Designing a minibinder against a hemerythrin-like protein

The target is a hemerythrin-like domain-containing protein from Cohnella.

Target sequence: MVKLHVAINSIEPNEEMREWLLESSVARARQEHEALKEELRSIYDQACNVRNDREEKRLNREIRQLHDCVKLFMKHWAAHTKWEDSELYPQAATYLGAEPDLFMLMEQEYELADQYLRTFMRTLEKAEYPIGREEACKMTAYLIQAYAVLNNRFREEDEIMMDLTDRSNAYGF

Starting binder: RRRRLSVPQLLRLRDRFIELFLRRNAGVSPDSPRGRRAIRLFARIMRVTNRNIDRQIAEDAAEARQ

In silico complex, binder last:
């Protein structure tokens, strides 16, 4: 007799509710990733400008501006990852029938990018002004490396989550 | 953050993901639309996972030399 299977099928919240929550969270993640990628592109472009700038006063103004942009990005990114950890990843893990720690596989590269950004911040905060061109090129190289890692990581996560919700929306072809 | 995993921990998570994937997609034809999507998802997760394992192996080797 299979009484347990019948009882399990009637448990709330149902599978449809979990699919809706995950689809909503994936849509939010894609939107926030686009905003974060725009901030990163701006940081990348400014870093390239600093590296190509031969005028010391302008270079030092650009680096101060870049410092503020990186600080703001790190704040927005930290809020985003906190939301992923508390909402998106648990919802995706539940959908897969897995433990939430499965998505730690996807988070290792965040630590690498965080190290690059923090190295830029620490190096700039210890620097004596005016900052020379050689030192500015060394500092901004960390930002170019962080950009490459994070831009790729956001793209890969979006691709994975899109494939996941495509299955949960069986009629979305 | 508590996201810095050891190589053995990463390998265990990879093995659990492979097991889950095989169980969830048991009996699904690889040539069906559902099967093709599942294979694509598997490949994407494996690529990220293996890259992270390789990076951690390299970091461990560098730390051992110091």
């Amino acid at each position: 007799m299979v009484k347990l299977h019948v009882a399990i099928n009637s448990i709330e919240p149902n599978e449809e509710m979990r699919e809706w929550l995950l689809e909503s969270s994936v849509a939010r993640a894609r939107q926030e990733h686009e905003a974060l990628k725009e901030e990163l592109r701006s940081i990348y472009d400014q870093a390239c400008n600093v590296r190509n700038d031969r005028e010391e006063k302008r270079l030092n103004r650009e680096i101060r501006q870049l410092h503020d942009c990186v600080k703001l990005f790190m704040k927005h990114w930290a809020a985003h990852t906190k939301w992923e950890d508390s909402e998106l990843y648990p919802q995706a893990a539940t959908y897969l029938g897995a433990e939430p720690d499965l998505f730690m596989l996807m988070e290792q590269e965040y630590e690498l990018a965080d190290q690059y950004l923090r190295t830029f911040m620490r190096t700039l905060e210890k620097a004596e002004y005016p900052i020379g061109r050689e030192e500015a090129c060394k500092m901004t190289a960390y930002l170019i490396q962080a950009y490459a890692v994070l831009n790729n990581r956001f793209r890969e996560e979006d691709e994975i989550m899109m494939d996941l919700t495509d299955r949960s929306n069986a009629y979305g072809f | 953050r508590r996201r810095r995993l050891s190589v053995p921990q990463l390998l265990r998570l990879r093995d659990r993901f492979i097991e889950l994937f095989l169980r969830r997609n048991a009996g699904v034809s690889p040539d069906s639309p559902r099967g093709r999507r599942a294979i694509r998802l598997f490949a994407r997760i494996m690529r990220v996972t293996n890259r992270n394992i390789d990076r951690q192996i390299a970091e461990d080797a560098a730390e051992a030399r110091q």

Every structure and binding outcome here comes from computation, with no experimental measurement behind it.

1. The first mutant carries Arg37→Ala and Arg44→Glu, and the pair is predicted to weaken binding. We always compare with the template, the best design so far, which for now is the starting binder. Both swaps take an arginine off the binder's second helix, and one puts a negative charge in its place. Neither design settles reliably on the target, so there are no contacts to explain the difference. We keep the starting binder.

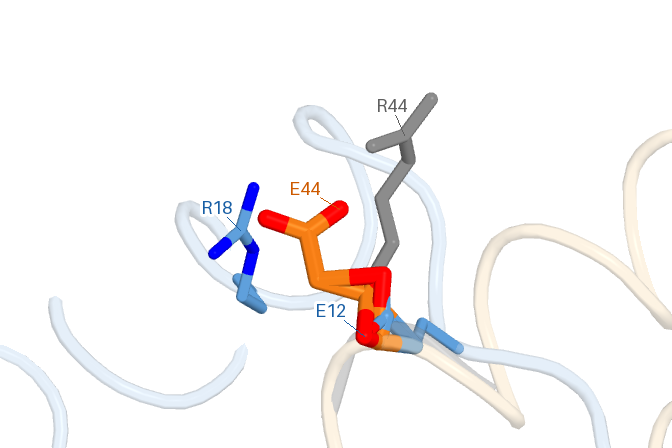
Arg44→Glu near target Glu12 and Arg18, with the old binder laid onto the new pose, the old side chain in gray, the new one in orange and the target's residues in blue. Here and below, any dashes link polar atoms that lie close in one sampled model; the text follows the consensus of the predictions, so the two can differ.

2. Adding Arg3→Asn, Arg4→Gln, Leu10→Ile and Ile45→Glu to the binder should make binding little different. The first two swaps lie in the opening loop, the third in the first helix and the fourth in the second. None of the new side chains keeps a consistent hold on the target, and the template has no trustworthy placement to compare them with. We learn little about these positions, and the template stays.

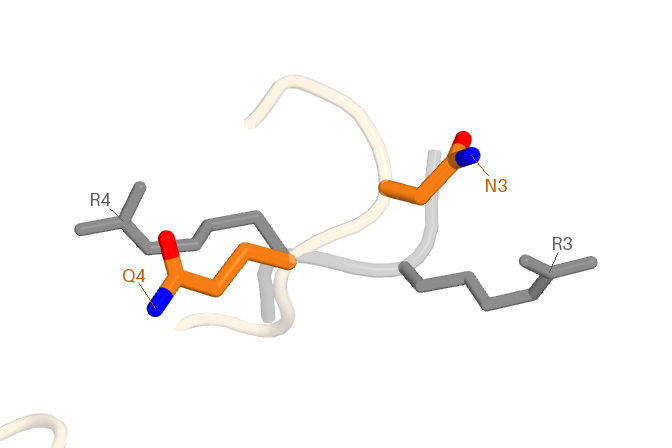
Arg3→Asn and Arg4→Gln, with the old binder laid onto the new pose and no target residue near enough to draw.

3. Next come Phe21→Tyr, Arg37→Met, Ile45→Leu and Thr49→Ile, and this mutant's affinity is estimated to be higher than the template's. For the first time we have a well-defined complex. On the first helix, Tyr21 rests against target Phe173. On the second, Met37 lies against target Asp166 and Asn169, Leu45 meets target Phe103 and Ile160, and Ile49 meets target Leu102 and Leu105.

Much of that surface is hydrophobic, so a plausible reading is that the second helix now offers a better nonpolar face, which is favorable to bury away from water. The four swaps arrive together, and we cannot credit any one of them. All four go into the new template.

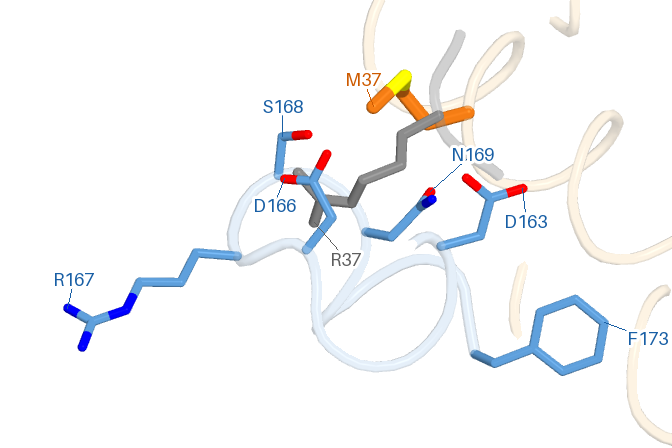
Arg37→Met among target Asp163, Asp166, Asn169 and Phe173.

4. With Phe17→Asp, predicted binding comes out far weaker than for the template. In the template, this first-helix ring nestles against target Leu102 and Phe173. With aspartate there, the binder no longer has a dependable placement. The likely reason is twofold: we lose a large nonpolar surface, and we ask a charged group to give up water beside side chains that cannot compensate it. Phe17 stays.

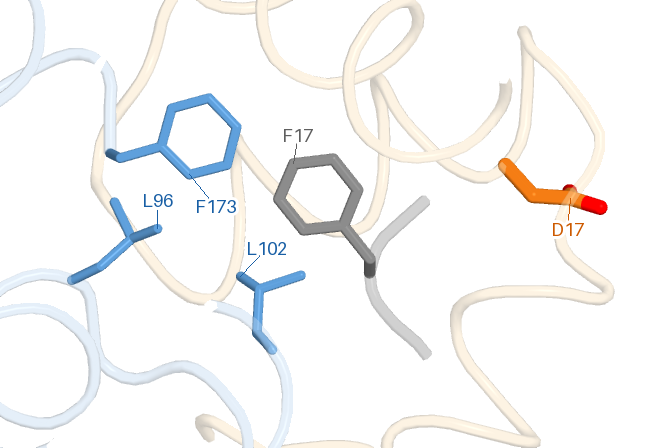
Phe17→Asp, laid onto the template's pose, with target Leu96, Leu102 and Phe173.

5. Combining Arg34→Gln, Leu41→Glu, Leu45→Gln and Arg51→Tyr weakens predicted binding. All four sit on the second helix. In the template, Arg34 leans on target Tyr171, and Leu41 on target Asp163, Leu164 and Phe173. Leu45 covers target Phe103 and Ile160, while Arg51 forms salt bridges with target Glu109 and Glu156.

The mutant's position on the target is uncertain. Turning two leucines polar could well spoil the hydrophobic face, but the salt bridges go at the same time, so we cannot divide the blame. The template is unchanged.

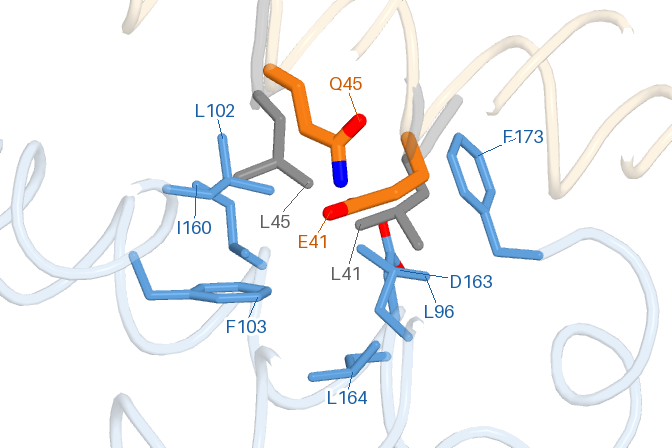
Leu41→Glu and Leu45→Gln, laid onto the template's pose, with target Phe103, Ile160, Asp163, Leu164 and Phe173.

6. Introducing Phe17→Tyr and Leu41→Glu should make binding weaker. Again the model finds no convincing complex. Tyrosine keeps the ring at binder position 17, but brings a hydroxyl toward target Leu102 and Phe173. Glutamate at 41 would put a negative charge near target Asp163 and the nonpolar Leu164. Both mutants containing Glu41 have fared worse, which makes it a suspect, although we never see it alone. We keep neither swap.

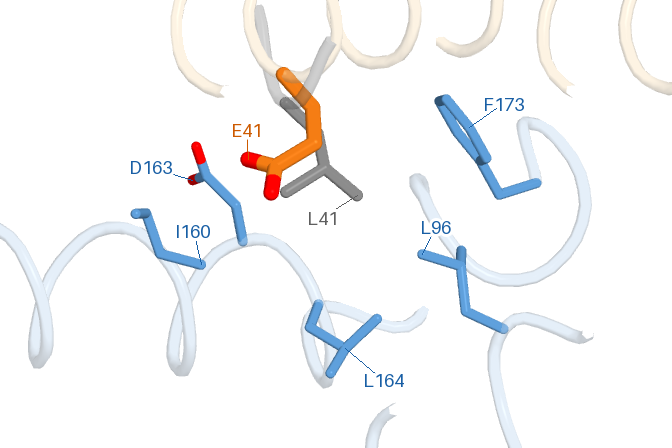
Leu41→Glu, laid onto the template's pose, with target Ile160, Asp163, Leu164 and Phe173.

7. For the mutant with Arg4→Gln, Tyr21→Glu, Arg44→Ile and Arg47→Lys, affinity is estimated to be lower than the template's. This time we can inspect both complexes. Binder positions 4 and 47 only graze target Gln108 and Glu156, respectively, before and after. Ile44 still lies against target Glu159 and Ile160, but it cannot make the arginine's salt bridges to target Glu159 and Asp163.

Meanwhile Glu21 gives up the tyrosine's contact with target Phe173 and just brushes target Leu96. Binder Phe17 and Leu20 lose Phe173 too, and Leu41 loses target Leu164. New contacts with target Leu96 and Glu99 apparently do not make up for the lost charge pairs and packing. We stay with the template.

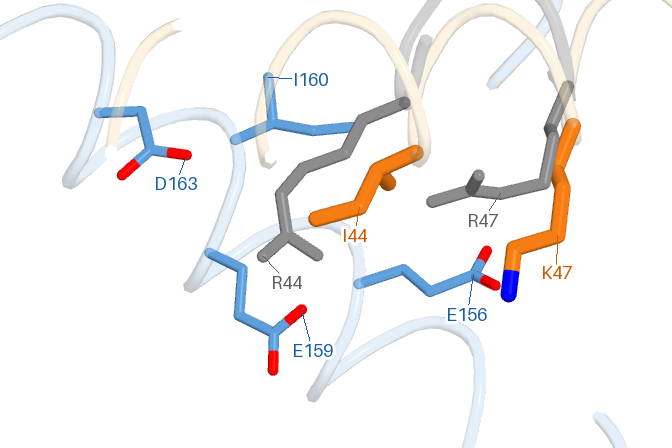
Arg44→Ile and Arg47→Lys, with target Glu156, Glu159, Ile160 and Asp163.

8. With Arg2→Ile and Leu5→Arg, computed binding comes out far weaker than for the template. Both are in the binder's opening loop, where Arg2 lightly touches target Glu107 and Glu111, and Leu5 skims target Asp101, Leu105 and Gln108. The mutant has no reliable placement. Perhaps Arg2 helps by attracting the glutamates, or arginine at 5 sits poorly beside target Leu105, but such faint contacts do not really explain so large a drop. Both swaps are discarded.

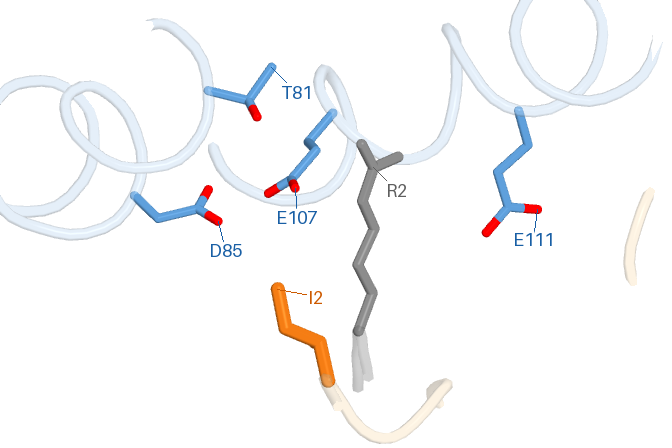
Arg2→Ile, laid onto the template's pose, with target Thr81, Asp85, Glu107 and Glu111.

9. Together, Arg4→Phe, Leu5→Ile, Arg24→Glu and Met37→Glu are predicted to weaken binding. The two loop positions have only glancing contacts in the template. Arg24, on the first helix, hydrogen-bonds to the backbone of target Leu96 and lies against target Phe173, while Met37 rests on target Asp166 and Asn169.

We get no clear complex for the mutant. A glutamate side chain cannot donate that hydrogen bond, and at position 37 it would face an aspartate, so either acidic swap could contribute. The template carries on.

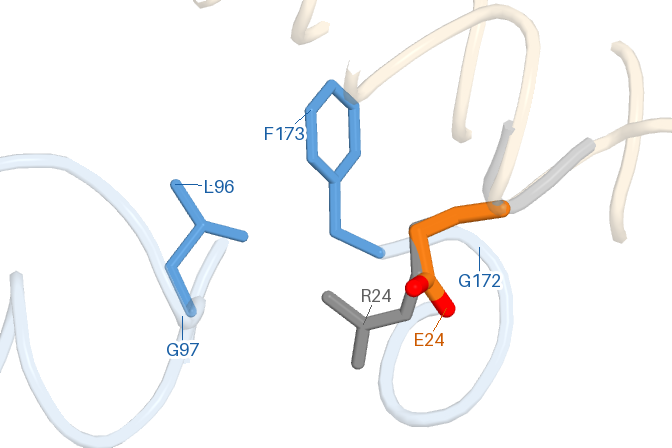
Arg24→Glu, laid onto the template's pose, with target Leu96, Gly97, Gly172 and Phe173.

10. Making the swaps Arg51→Val and Arg55→Tyr should leave binding about the same. On the second helix, Val51 still touches target Glu109 but loses the salt bridges to it and to target Glu156. Tyr55 lies against target Gln108, where the arginine made a hydrogen bond to the backbone.

Why might that cost so little? Arg51 also sits near target Arg153, so removing it relieves a repulsion. Binder Glu59 is no longer close to target Glu111, and binder Arg44 gains a hydrogen bond to the backbone of target Glu159. Gains and losses may simply cancel, and we keep the arginines.

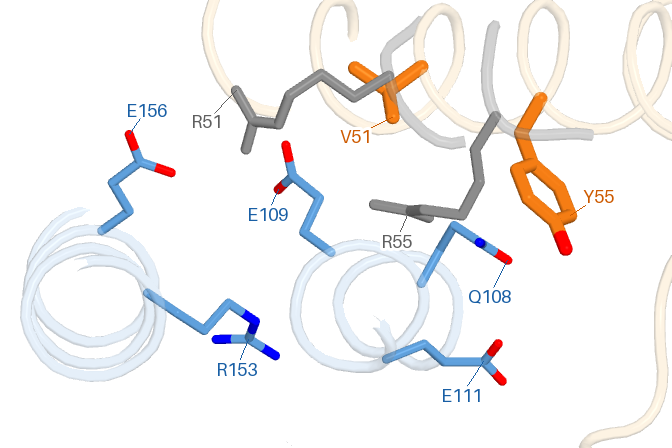
Arg51→Val and Arg55→Tyr, with target Gln108, Glu109, Arg153 and Glu156.

11. The mutant with Leu10→Ala and Arg47→Leu has a lower estimated affinity than the template. Leu10, on the first helix, sits against target Leu105, and Arg47, on the second, only just reaches target Glu156. The mutant does not dock with any certainty. Alanine is probably too short to maintain the leucine contact, though losing a positive charge near a glutamate may also matter. Neither swap is retained.

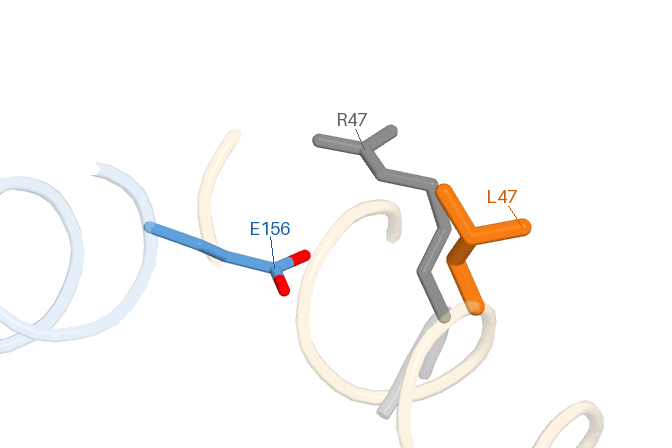
Arg47→Leu, laid onto the template's pose, with target Glu156.

12. With Leu5→Tyr and Arg65→Ala, predicted binding comes out stronger than for the template. Where the loop's leucine merely skimmed target Asp101, Leu105 and Gln108, tyrosine now packs against all three. A broad ring with a polar tip seems well suited to this partly nonpolar, partly polar patch. The unfavorable approach of binder Glu59 to target Glu111 also disappears.

Position 65, near the end of the second helix, has no lasting contact in either design. That points toward the tyrosine, without isolating it. Both swaps enter the template.

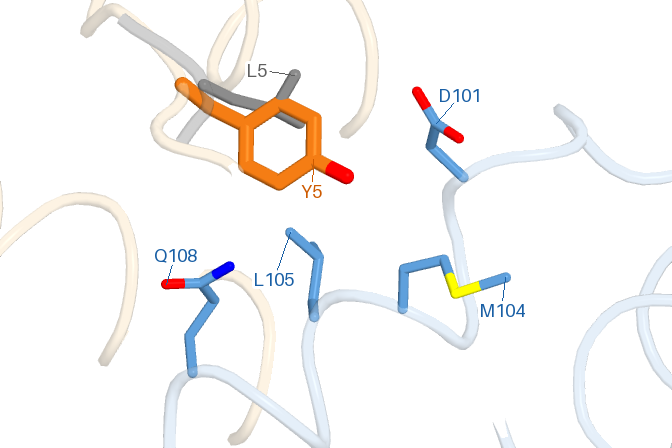
Leu5→Tyr, with target Asp101, Met104, Leu105 and Gln108.

13. Glu63→Arg greatly improves predicted binding. Yet neither side chain, late in the second helix, makes a persistent contact with the target, so the contacts do not explain the gain. The swap raises the binder's net charge by two units, and the surface it faces is rich in acids, so longer-range attraction is one possibility. An effect on the helix itself is another. Arg63 joins the template.

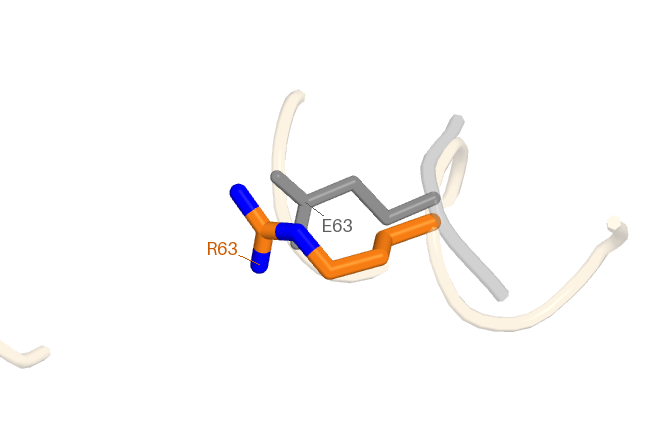
Glu63→Arg, with no target residue near enough to draw.

14. Adding Gln9→Glu and Arg16→Ser should make binding much weaker. Both are on the first helix, where position 9 stays clear of the target before and after. Ser16 still touches target Glu99, but a hydrogen bond replaces the arginine's salt bridge. Binder Leu13 trades target Asp101 and Leu102 for Glu99, and binder Arg4 gains a salt bridge to target Glu111.

The lost charge pair and shifted packing may both hurt. Each swap also makes the binder less positive, which would fit the electrostatic reading of the previous mutant. We keep the template.

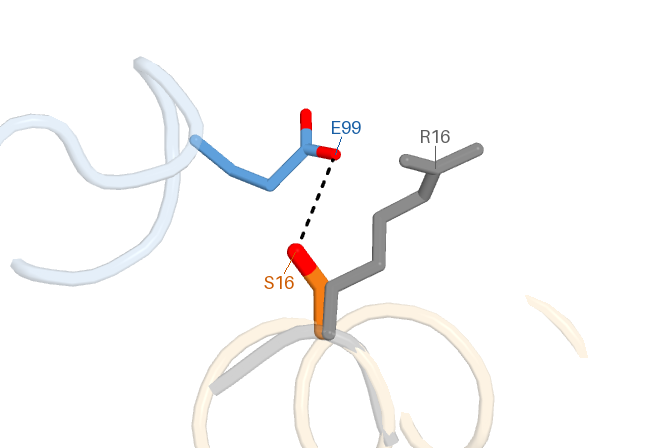
Arg16→Ser, with target Glu99.

15. The Ile49→Ala mutant's affinity is estimated to be far lower than the template's. Isoleucine reaches from the second helix to target Leu102 and Leu105, and with only a methyl group there, the complex is no longer well defined. Alanine is comfortable in helices, so lost hydrophobic packing is the more likely cause. This single swap supports a real role in the model for Ile49, which stays.

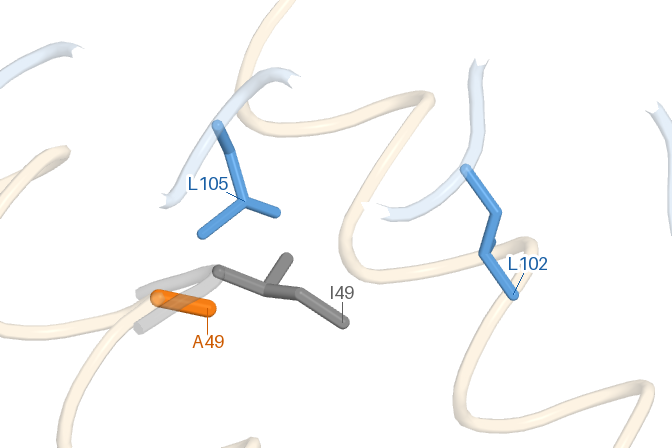
Ile49→Ala, with target Leu102 and Leu105.

16. With Met37→Ala, computed binding comes out far weaker than for the template. Methionine stretches from the second helix across target Asp163, Asp166 and Asn169, whereas alanine just grazes target Ser168 and Asn169. Binder Ala38 gains a backbone hydrogen bond to target Asn169, and binder Arg40 a salt bridge to target Asp166, but these do not rescue it. Even this polar patch seems to reward a long, flexible side chain that covers it. Met37 stays.

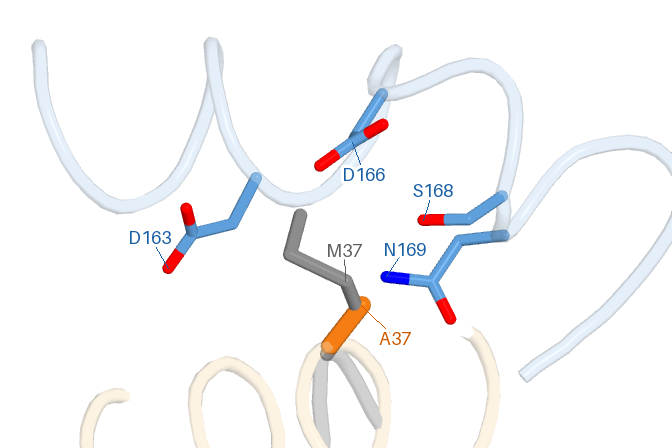
Met37→Ala, with target Asp163, Asp166, Ser168 and Asn169.

The best design overall is therefore mutant 13, predicted to bind far better than the starting binder, with a confidently modelled interface. It carries Leu5→Tyr, Phe21→Tyr, Arg37→Met, Ile45→Leu, Thr49→Ile, Glu63→Arg and Arg65→Ala.

Final binder: RRRRYSVPQLLRLRDRFIELYLRRNAGVSPDSPRGRMAIRLFARLMRVINRNIDRQIAEDAARAAQ

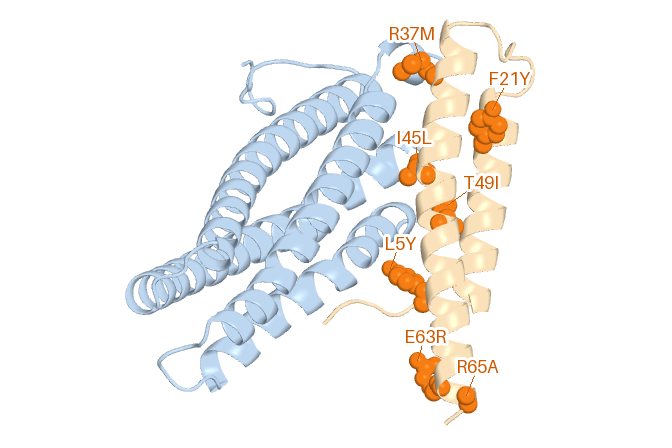
The whole final complex, with the target in pale blue, the binder in pale orange and the side chains that differ from the start as orange spheres.

So what does this target want? The predictions favor a hydrophobic center over target Leu102, Phe103, Leu105, Ile160 and Leu164, supplied by binder Leu10, Leu13, Phe17, Leu41, Leu45, Val48 and Ile49. At the edges, they favor a long, uncharged side chain at 37 and, less certainly, a tyrosine at 5. Single swaps give the clearest evidence for Phe17, Met37 and Ile49.

Around that center, the predictions favor positive charge: binder Arg16 facing target Glu99, and binder Arg40 and Arg44 facing the target's Glu159 and Asp163 patch. Binder Arg24 adds a hydrogen bond to the target's backbone, and Arg63 helps without a steady contact. Binder Arg51 and Arg55 pair with target Glu109, but appear replaceable when changed together. What the predictions discourage is shrinking the packing residues, putting polar or charged groups into the hydrophobic center, and adding acids or removing most of the arginines that face this acidic surface.